User: How can a small helical binder grip a site that mixes oily side chains, exposed loop backbone and positive charges? The target is NADH:ubiquinone oxidoreductase from Pseudomonadota, possibly just one domain of it.

Target: MPLPHHIKIFNDTVMGGRSNSQVRISNQAIHFSGEVSLANNGGFASMRSQWPWVHRPVISQHIDTIQITVQGDGKRYQFRLFTADNSDGSAYVYDFETVDKETAVITIALSVFSARFRGRAIQKPDLKLDNILEYGLLIGDKQVGCFSLCFKGIELIGN

Starting binder: QITLAEILKIIEEYGNGKKPISSEELLKAAQEFFKNLPEDDLKKRITVLDALAKVFENNPELRKQVEVHLEFVMDRYLEEQQ

Predicted starting complex, target first:
């Protein structure tokens, strides 16, 4: 899977928060790292990137599962998907845990993503791969301190 | 110190073109407002963040940044309402 070209950081700075983060691309992986601070009503760091298939139709009609490969630090993260019909700021969210220094392949059926808008679970249409524009990673949940997540890739898995 | 009424007016005037400030200057003014709010005043935070999201309707990058903050504050607000 090709690495995305359009990575953007969205930290807690609008409210004056002091979390920081950065992204480096190395060895065909995205290294998302930084420090979460609860200061000034903050407490999150996040990134977004272009969906690798946003300009290429998915030809297999039976893809119902996404696999992500990560090497974490023992902290919890969200994998987030943003679609064309989520212009209102909602997202499809999957929470996952990591084990420090362990590479894991996380298998996520499309049906298990939770659609969320401004802190609430909402009812949205079934997630369709062809509607995805961006994916994201977020760390929060009061996990103060340094974090490091190596995001190694996304695979689409069919039946 | 910027009051709620003052920051909302600045946001409104930015949105309708009456205030010739940059988006960076607007966000800095919002940061000053948030800095002086009590930590538990989540309603005023939500009010200002919602106003920012509206004036950034046609600026996707800033809208995304504000929506992430708004989600974070809403999560805290809803959690406290139990």
């Amino acid at each position: 899977m090709p690495l995305p070209h359009h990575i953007k950081i969205f930290n807690d700075t609008v409210m004056g928060g002091r979390s920081n983060s950065q992204v480096r691309i190395s060895n065909q992986a995205i290294h998302f790292s930084g420090e979460v601070s609860l200061a000034n009503n903050g407490g999150f760091a996040s990134m977004r990137s272009q969906w690798p298939w946003v300009h290429r139709p998915v030809i297999s009609q039976h893809i119902d599962t996404i696999q992500i490969t990560v090497q974490g630090d023992g902290k919890r993260y969200q994998f987030r998907l943003f679609t064309a019909d989520n212009s209102d700021g909602s997202a499809y969210v999957y929470d996952f845990e990591t084990v420090d220094k362990e590479t894991a392949v996380i298998t996520i059926a499309l049906s298990v993503f939770s659609a969320r808008f401004r802190g609430r679970a909402i009812q949205k249409p079934d997630l369709k791969l062809d509607n995805i524009l961006e994916y994201g990673l977020l760390i929060g949940d009061k996990q103060v301190g340094c974090f490091s997540l190596c995001f190694k890739g996304i695979e689409l898995i069919g039946n | 110190q910027i009051t709620l009424a003052e920051i909302l007016k600045i946001i409104e005037e930015y949105g309708n073109g009456k205030k010739p400030i940059s988006s960076e200057e607007l966000l800095k003014a919002a940061q000053e407002f948030f800095k002086n709010l009590p930590e538990d005043d989540l309603k005023k935070r939500i009010t200002v963040l919602d106003a920012l999201a509206k004036v950034f309707e046609n600026n996707p990058e800033l809208r995304k940044q504000v929506e992430v903050h708004l989600e974070f504050v809403m999560d805290r607000y809803l959690e406290e309402q139990q």

Advisor: It has to cover the oily groups while leaving the polar ones a partner or access to water. Every structure and binding outcome here is computed, not measured. Each variant is compared with the parent, the best design so far.

User: Would K64L with R76T, both in the binder's fourth helix, be expected to raise or lower binding?

Advisor: Lower it sharply, the predictions suggest. Leu64 still touches the target's Phe10 and Arg48 but loses lysine's salt bridge to Glu134. Thr76 does not reach the target's Asn41, to which arginine hydrogen-bonds. Either change could be responsible.

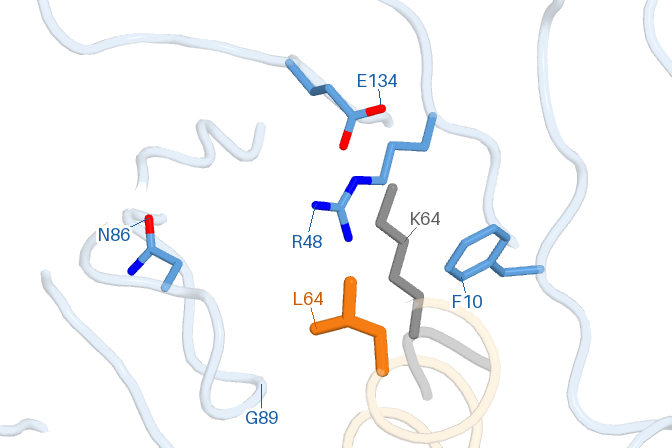
K64L near target Phe10, Arg48 and Glu134, with the old side chain gray, the new one orange and target residues blue. In every panel, a dashed line is a polar contact in that particular model; the text counts only contacts that most of the models share.

User: Is L52Y with L78E predicted to leave the target bound more firmly?

Advisor: No, less firmly, by prediction. Tyr52, in the third helix, gains contact with the target's Met15, while Glu78, in the fourth, trades packing against target Gly119 and Arg120 for a salt bridge to Arg120. These contacts do not readily explain the decline.

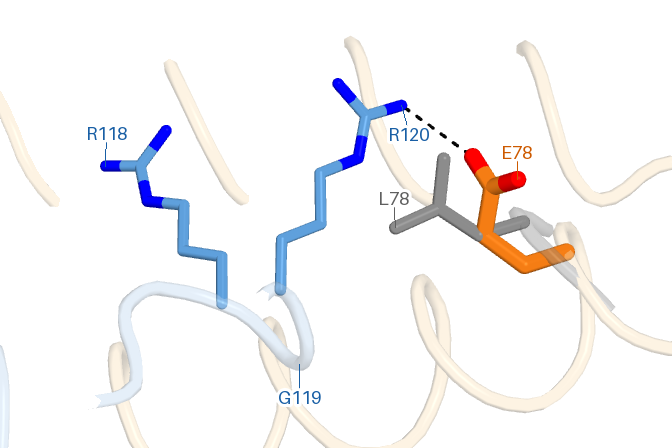
L78E beside target Arg118, Gly119 and Arg120.

User: Is the L49Y, Q65W, R76H variant predicted to strengthen or weaken binding?

Advisor: Predicted to weaken it greatly. Tyr49, in the third helix, stays against the target's Met15. Trp65 keeps glutamine's contacts with target Phe10 and Val14 and adds a hydrogen bond to the backbone of Asn11. His76 leaves the target's Asn41 for Asp141 and Lys142, making the lost arginine a recurring suspect.

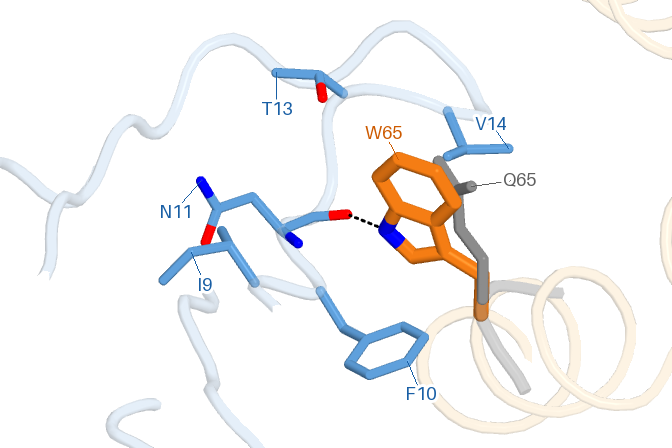
Q65W near target Phe10, Asn11 and Val14.

User: Would L70K with L78F be expected to raise or lower binding?

Advisor: Neither; predicted binding stays about level. Lys70 gives up leucine's packing on the target's Arg118, and Phe78 keeps Arg120 but loses Gly119. The binder's Glu71 gains contacts with target Ser90 and Ala91, which may compensate.

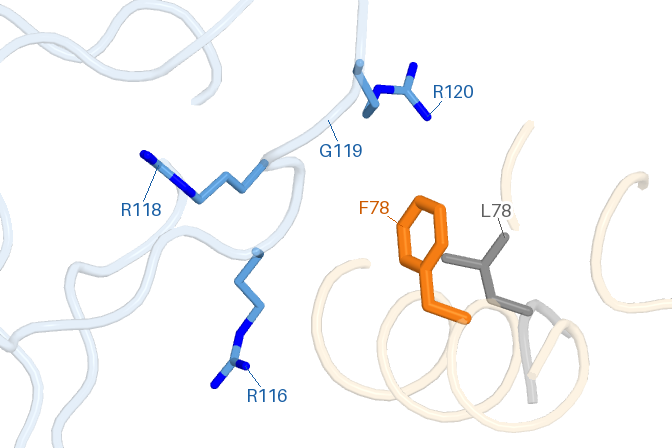
L78F beside target Arg118, Gly119 and Arg120.

User: Do L49Y, K64I and M74L together give a firmer predicted hold?

Advisor: No, the modelled hold is much weaker. Tyr49 still meets the target's Met15, and Leu74 still meets Arg118. Ile64 retains target Arg48 but loses Phe10 and Glu134. The binder's Arg76 is intact, so crowding at 49 or a poor fit at 64 may be costly too.

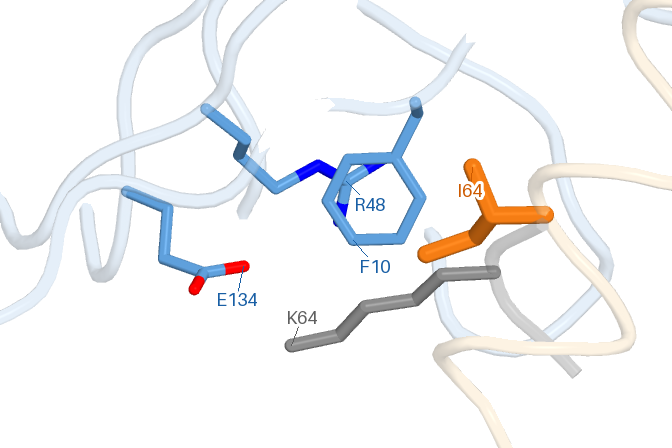
K64I near target Phe10, Arg48 and Glu134.

User: Is L49F with R76Y predicted to strengthen or weaken binding?

Advisor: It is predicted to weaken it greatly. Phe49 keeps the target's Met15, while Tyr76 exchanges the hydrogen bond with target Asn41 for one to the Gly42 backbone and rests against Lys142. Rings at 49 and replacements of Arg76 both keep accompanying large losses, though neither appears alone.

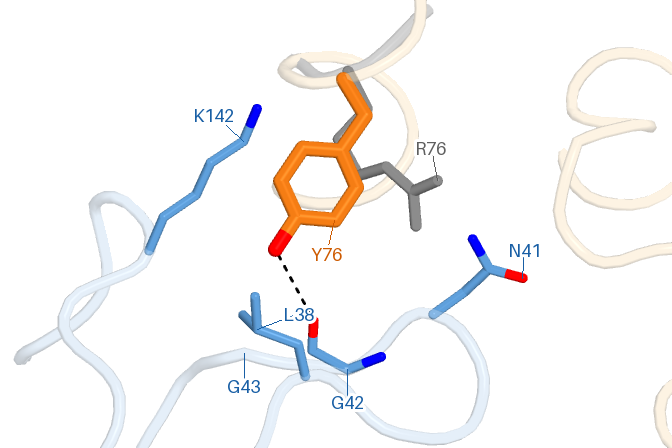
R76Y near target Asn41, Gly42 and Lys142.

User: Would D50E with D75I be expected to raise or lower binding?

Advisor: It is expected to raise it, so this becomes the parent. Glu50, in the third helix, keeps the salt bridge to the target's Arg118 with a longer side chain. Ile75 abandons a salt bridge to target Arg116 and lies against Gly119. Glycine leaves its backbone accessible to a nonpolar neighbour, which may help, as may glutamate's reach.

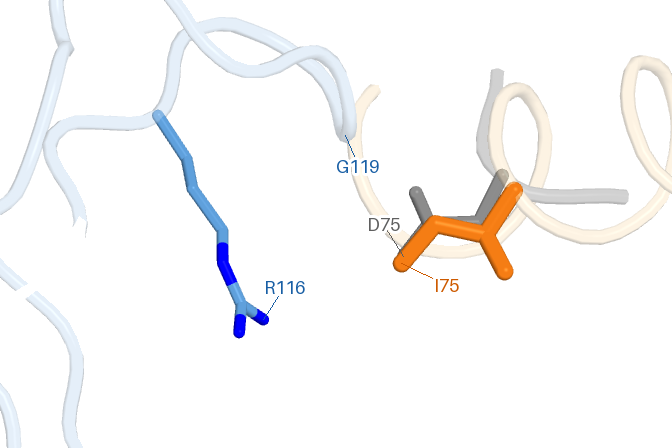
D75I beside target Arg116 and Gly119.

User: In the model, is the target held more firmly with F34Y and H69F?

Advisor: No, about as firmly in the prediction. Tyr34, in the second helix, keeps the target's Met15 but loses Val14. Phe69 preserves histidine's packing, including on target Val14, Met15 and Phe44, without its hydrogen bonds to the backbone of Asp12, Thr13 and Val14. Those bonds seem dispensable.

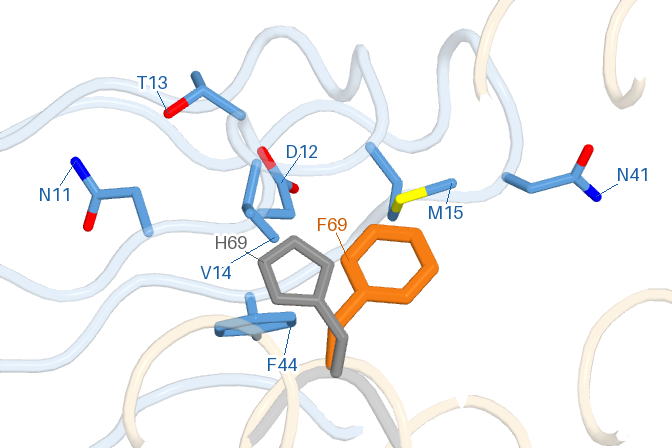
H69F near target Asp12, Thr13, Val14, Met15 and Phe44.

User: Is E67D with L78A predicted to strengthen or weaken binding?

Advisor: Neither; predicted binding barely moves. The shorter Asp67 still touches the target's Gly89 but loses the Arg118 salt bridge, and Ala78 lets go of Arg120. Neither lost contact appears essential, perhaps because the binder's Glu50 still pairs with Arg118.

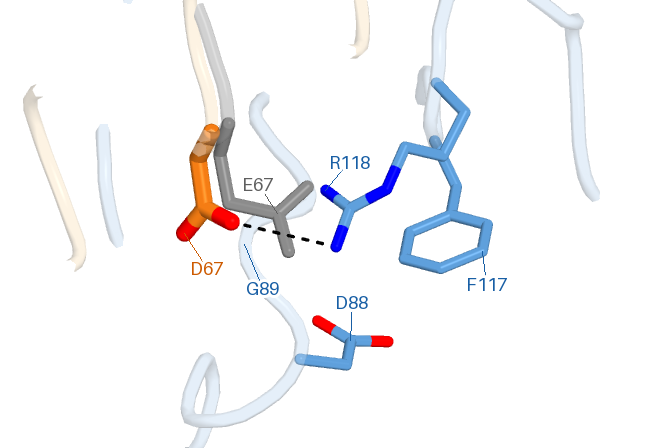
E67D near target Gly89 and Arg118.

User: Would V68L with F72T be expected to raise or lower binding?

Advisor: It would likely leave predicted binding unchanged. Leu68 adds the target's Phe10 to valine's contact with Phe44. Thr72 only grazes target Gly42, Gly43 and Phe44, which the ring covers in the parent. Either the effects cancel or the ring contributes little.

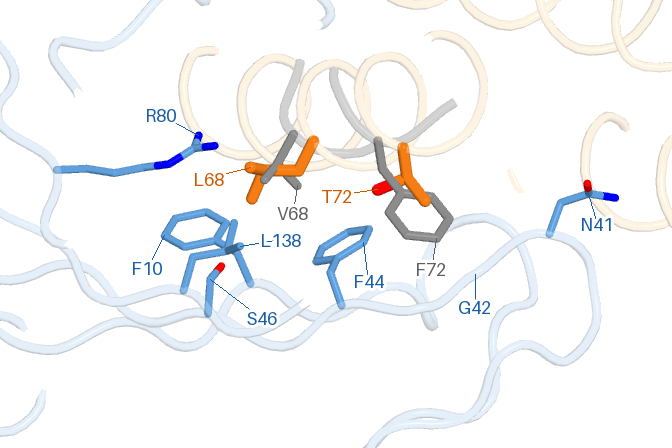
F72T and V68L near target Phe10, Asn41, Gly42 and Phe44.

User: Does L27F with L78F tighten the modelled hold?

Advisor: No, the computed hold is about the same. Phe27, in the second helix, settles against the target's Val14, which leucine only brushes, and Phe78 meets Arg120 as leucine does. The extra bulk brings no evident benefit.

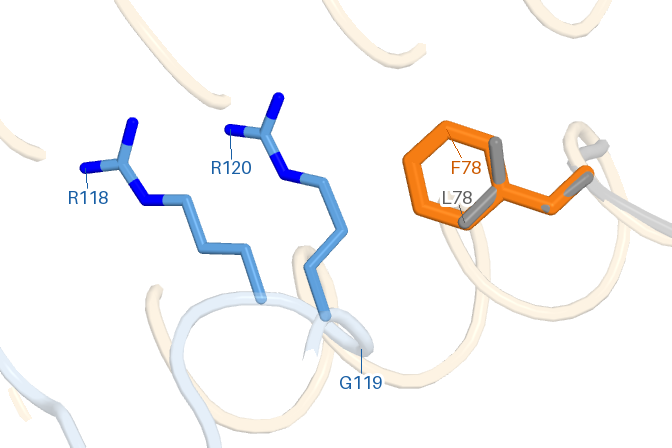
L78F next to target Arg118, Gly119 and Arg120.

User: Are V68L, H69T and F72N together predicted to strengthen or weaken binding?

Advisor: They are predicted to strengthen it, and all three carry forward. Leu68 again spans the target's Phe10 and Phe44. Thr69 drops histidine's backbone hydrogen bonds and keeps only target Val14 and Met15. Asn72 still touches the target's Phe44 and now hydrogen-bonds to the backbone of Asn41 and Gly42, while the binder's Glu79 gains a salt bridge to target Lys142.

Since Leu68 with Thr72 gives no predicted gain, the difference points to Thr69, Asn72 or both. An amide plausibly suits the exposed backbone of this glycine-rich loop.

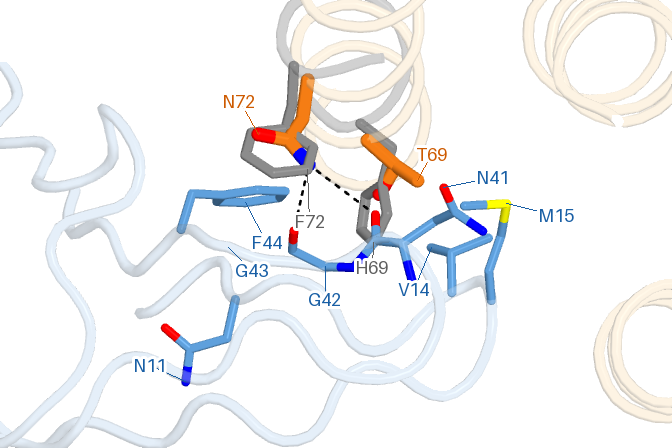
H69T and F72N near target Val14, Met15, Asn41, Gly42 and Phe44.

User: Would E39Q with V73I be expected to raise or lower binding?

Advisor: Neither, according to the prediction. Gln39, in a binder loop, keeps its backbone hydrogen bond to the target's Asn41 and adds one through its side chain. Ile73 touches target Asn41 as well as Met15. The new hydrogen bond may merely replace one to water.

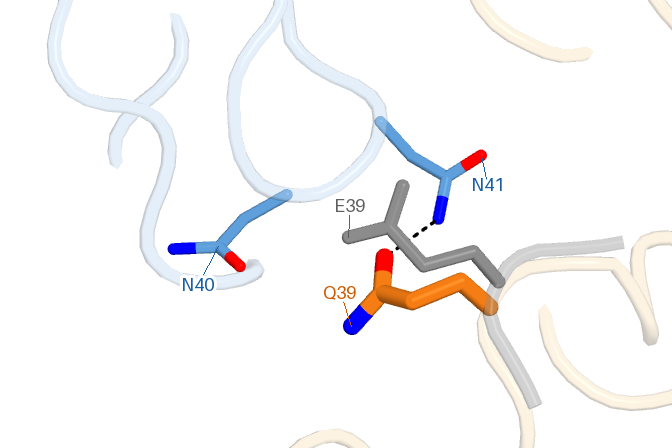
E39Q beside target Asn40 and Asn41.

User: Is E61D with K64H expected to leave the target bound more firmly?

Advisor: Yes, more firmly in the model, making this the new parent. Asp61 keeps the salt bridge to the target's Lys8 and adds contact with Phe10. His64 retains target Phe10, gains Phe82 and hydrogen-bonds to Arg48, where lysine places one positive charge near another. The bridge to target Glu134 goes, as with leucine and isoleucine, so its loss alone probably does not explain those earlier declines. A mostly neutral, polar ring may suit this spot, though Asp61 could share the credit.

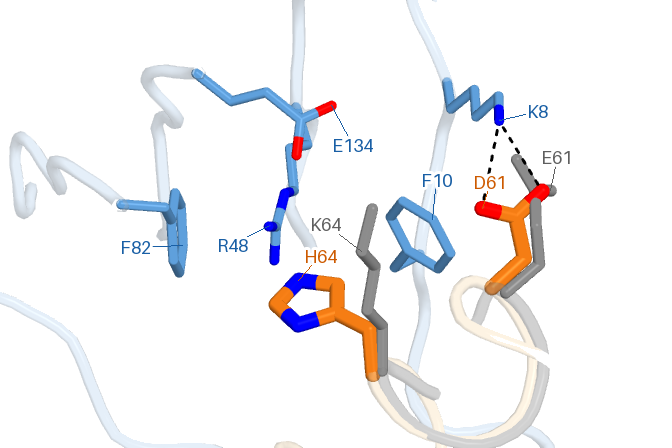
K64H and E61D near target Lys8, Phe10, Arg48, Phe82 and Glu134.

User: Is E39A with L68F predicted to strengthen or weaken binding?

Advisor: Predicted to weaken it. Ala39 preserves the backbone hydrogen bond to the target's Asn41. Phe68 reaches beyond target Phe44, leucine's only partner in this parent, to Ser46, Arg80 and Leu138. The ring may crowd these strand residues, but a cost from alanine cannot be excluded.

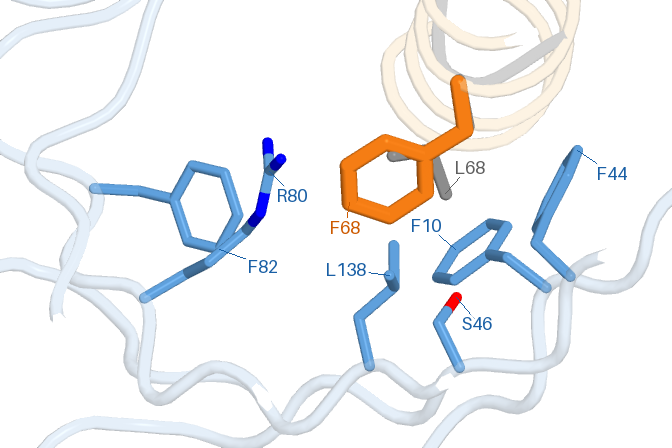
L68F near target Phe44, Ser46, Arg80 and Leu138.

User: Which design is best overall?

Advisor: The one carrying D50E, E61D, K64H, V68L, H69T, F72N and D75I. Its modelled interface is confident, and it is predicted to bind far better than the start.

Final binder: QITLAEILKIIEEYGNGKKPISSEELLKAAQEFFKNLPEDDLKKRITVLEALAKVFENNPDLRHQVELTLENVMIRYLEEQQ

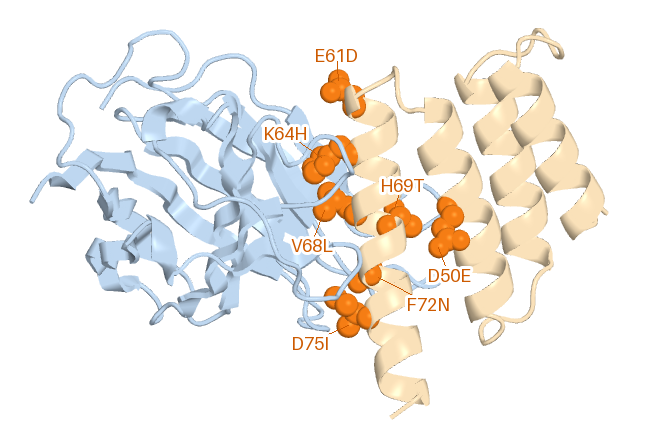
The whole final complex, with the target pale blue, the binder pale orange and side chains that differ from the start as orange spheres.

User: What does this target want from a binder?

Advisor: The predictions favor an interface carried mainly by the fourth helix, with modest nonpolar side chains and well-placed polar ones. Binder Leu49, Thr69 and Val73 cover the target's Met15, Leu68 meets Phe44, and Ile75 lies on Gly119. Binder Asn72 and Arg76 hydrogen-bond to the target's Asn41 loop, while His64 sits among Phe10, Arg48 and Phe82. Acids at binder positions 50, 61, 71 and 79 pair with target Arg118, Lys8, Arg80 and Lys142, respectively.

The predictions lean against aromatic rings at 49 or 68, aliphatic residues at 64, replacing Arg76, and combining Tyr52 with Glu78. These preferences are inferences from grouped substitutions, and extra contacts alone do not reliably improve predicted binding.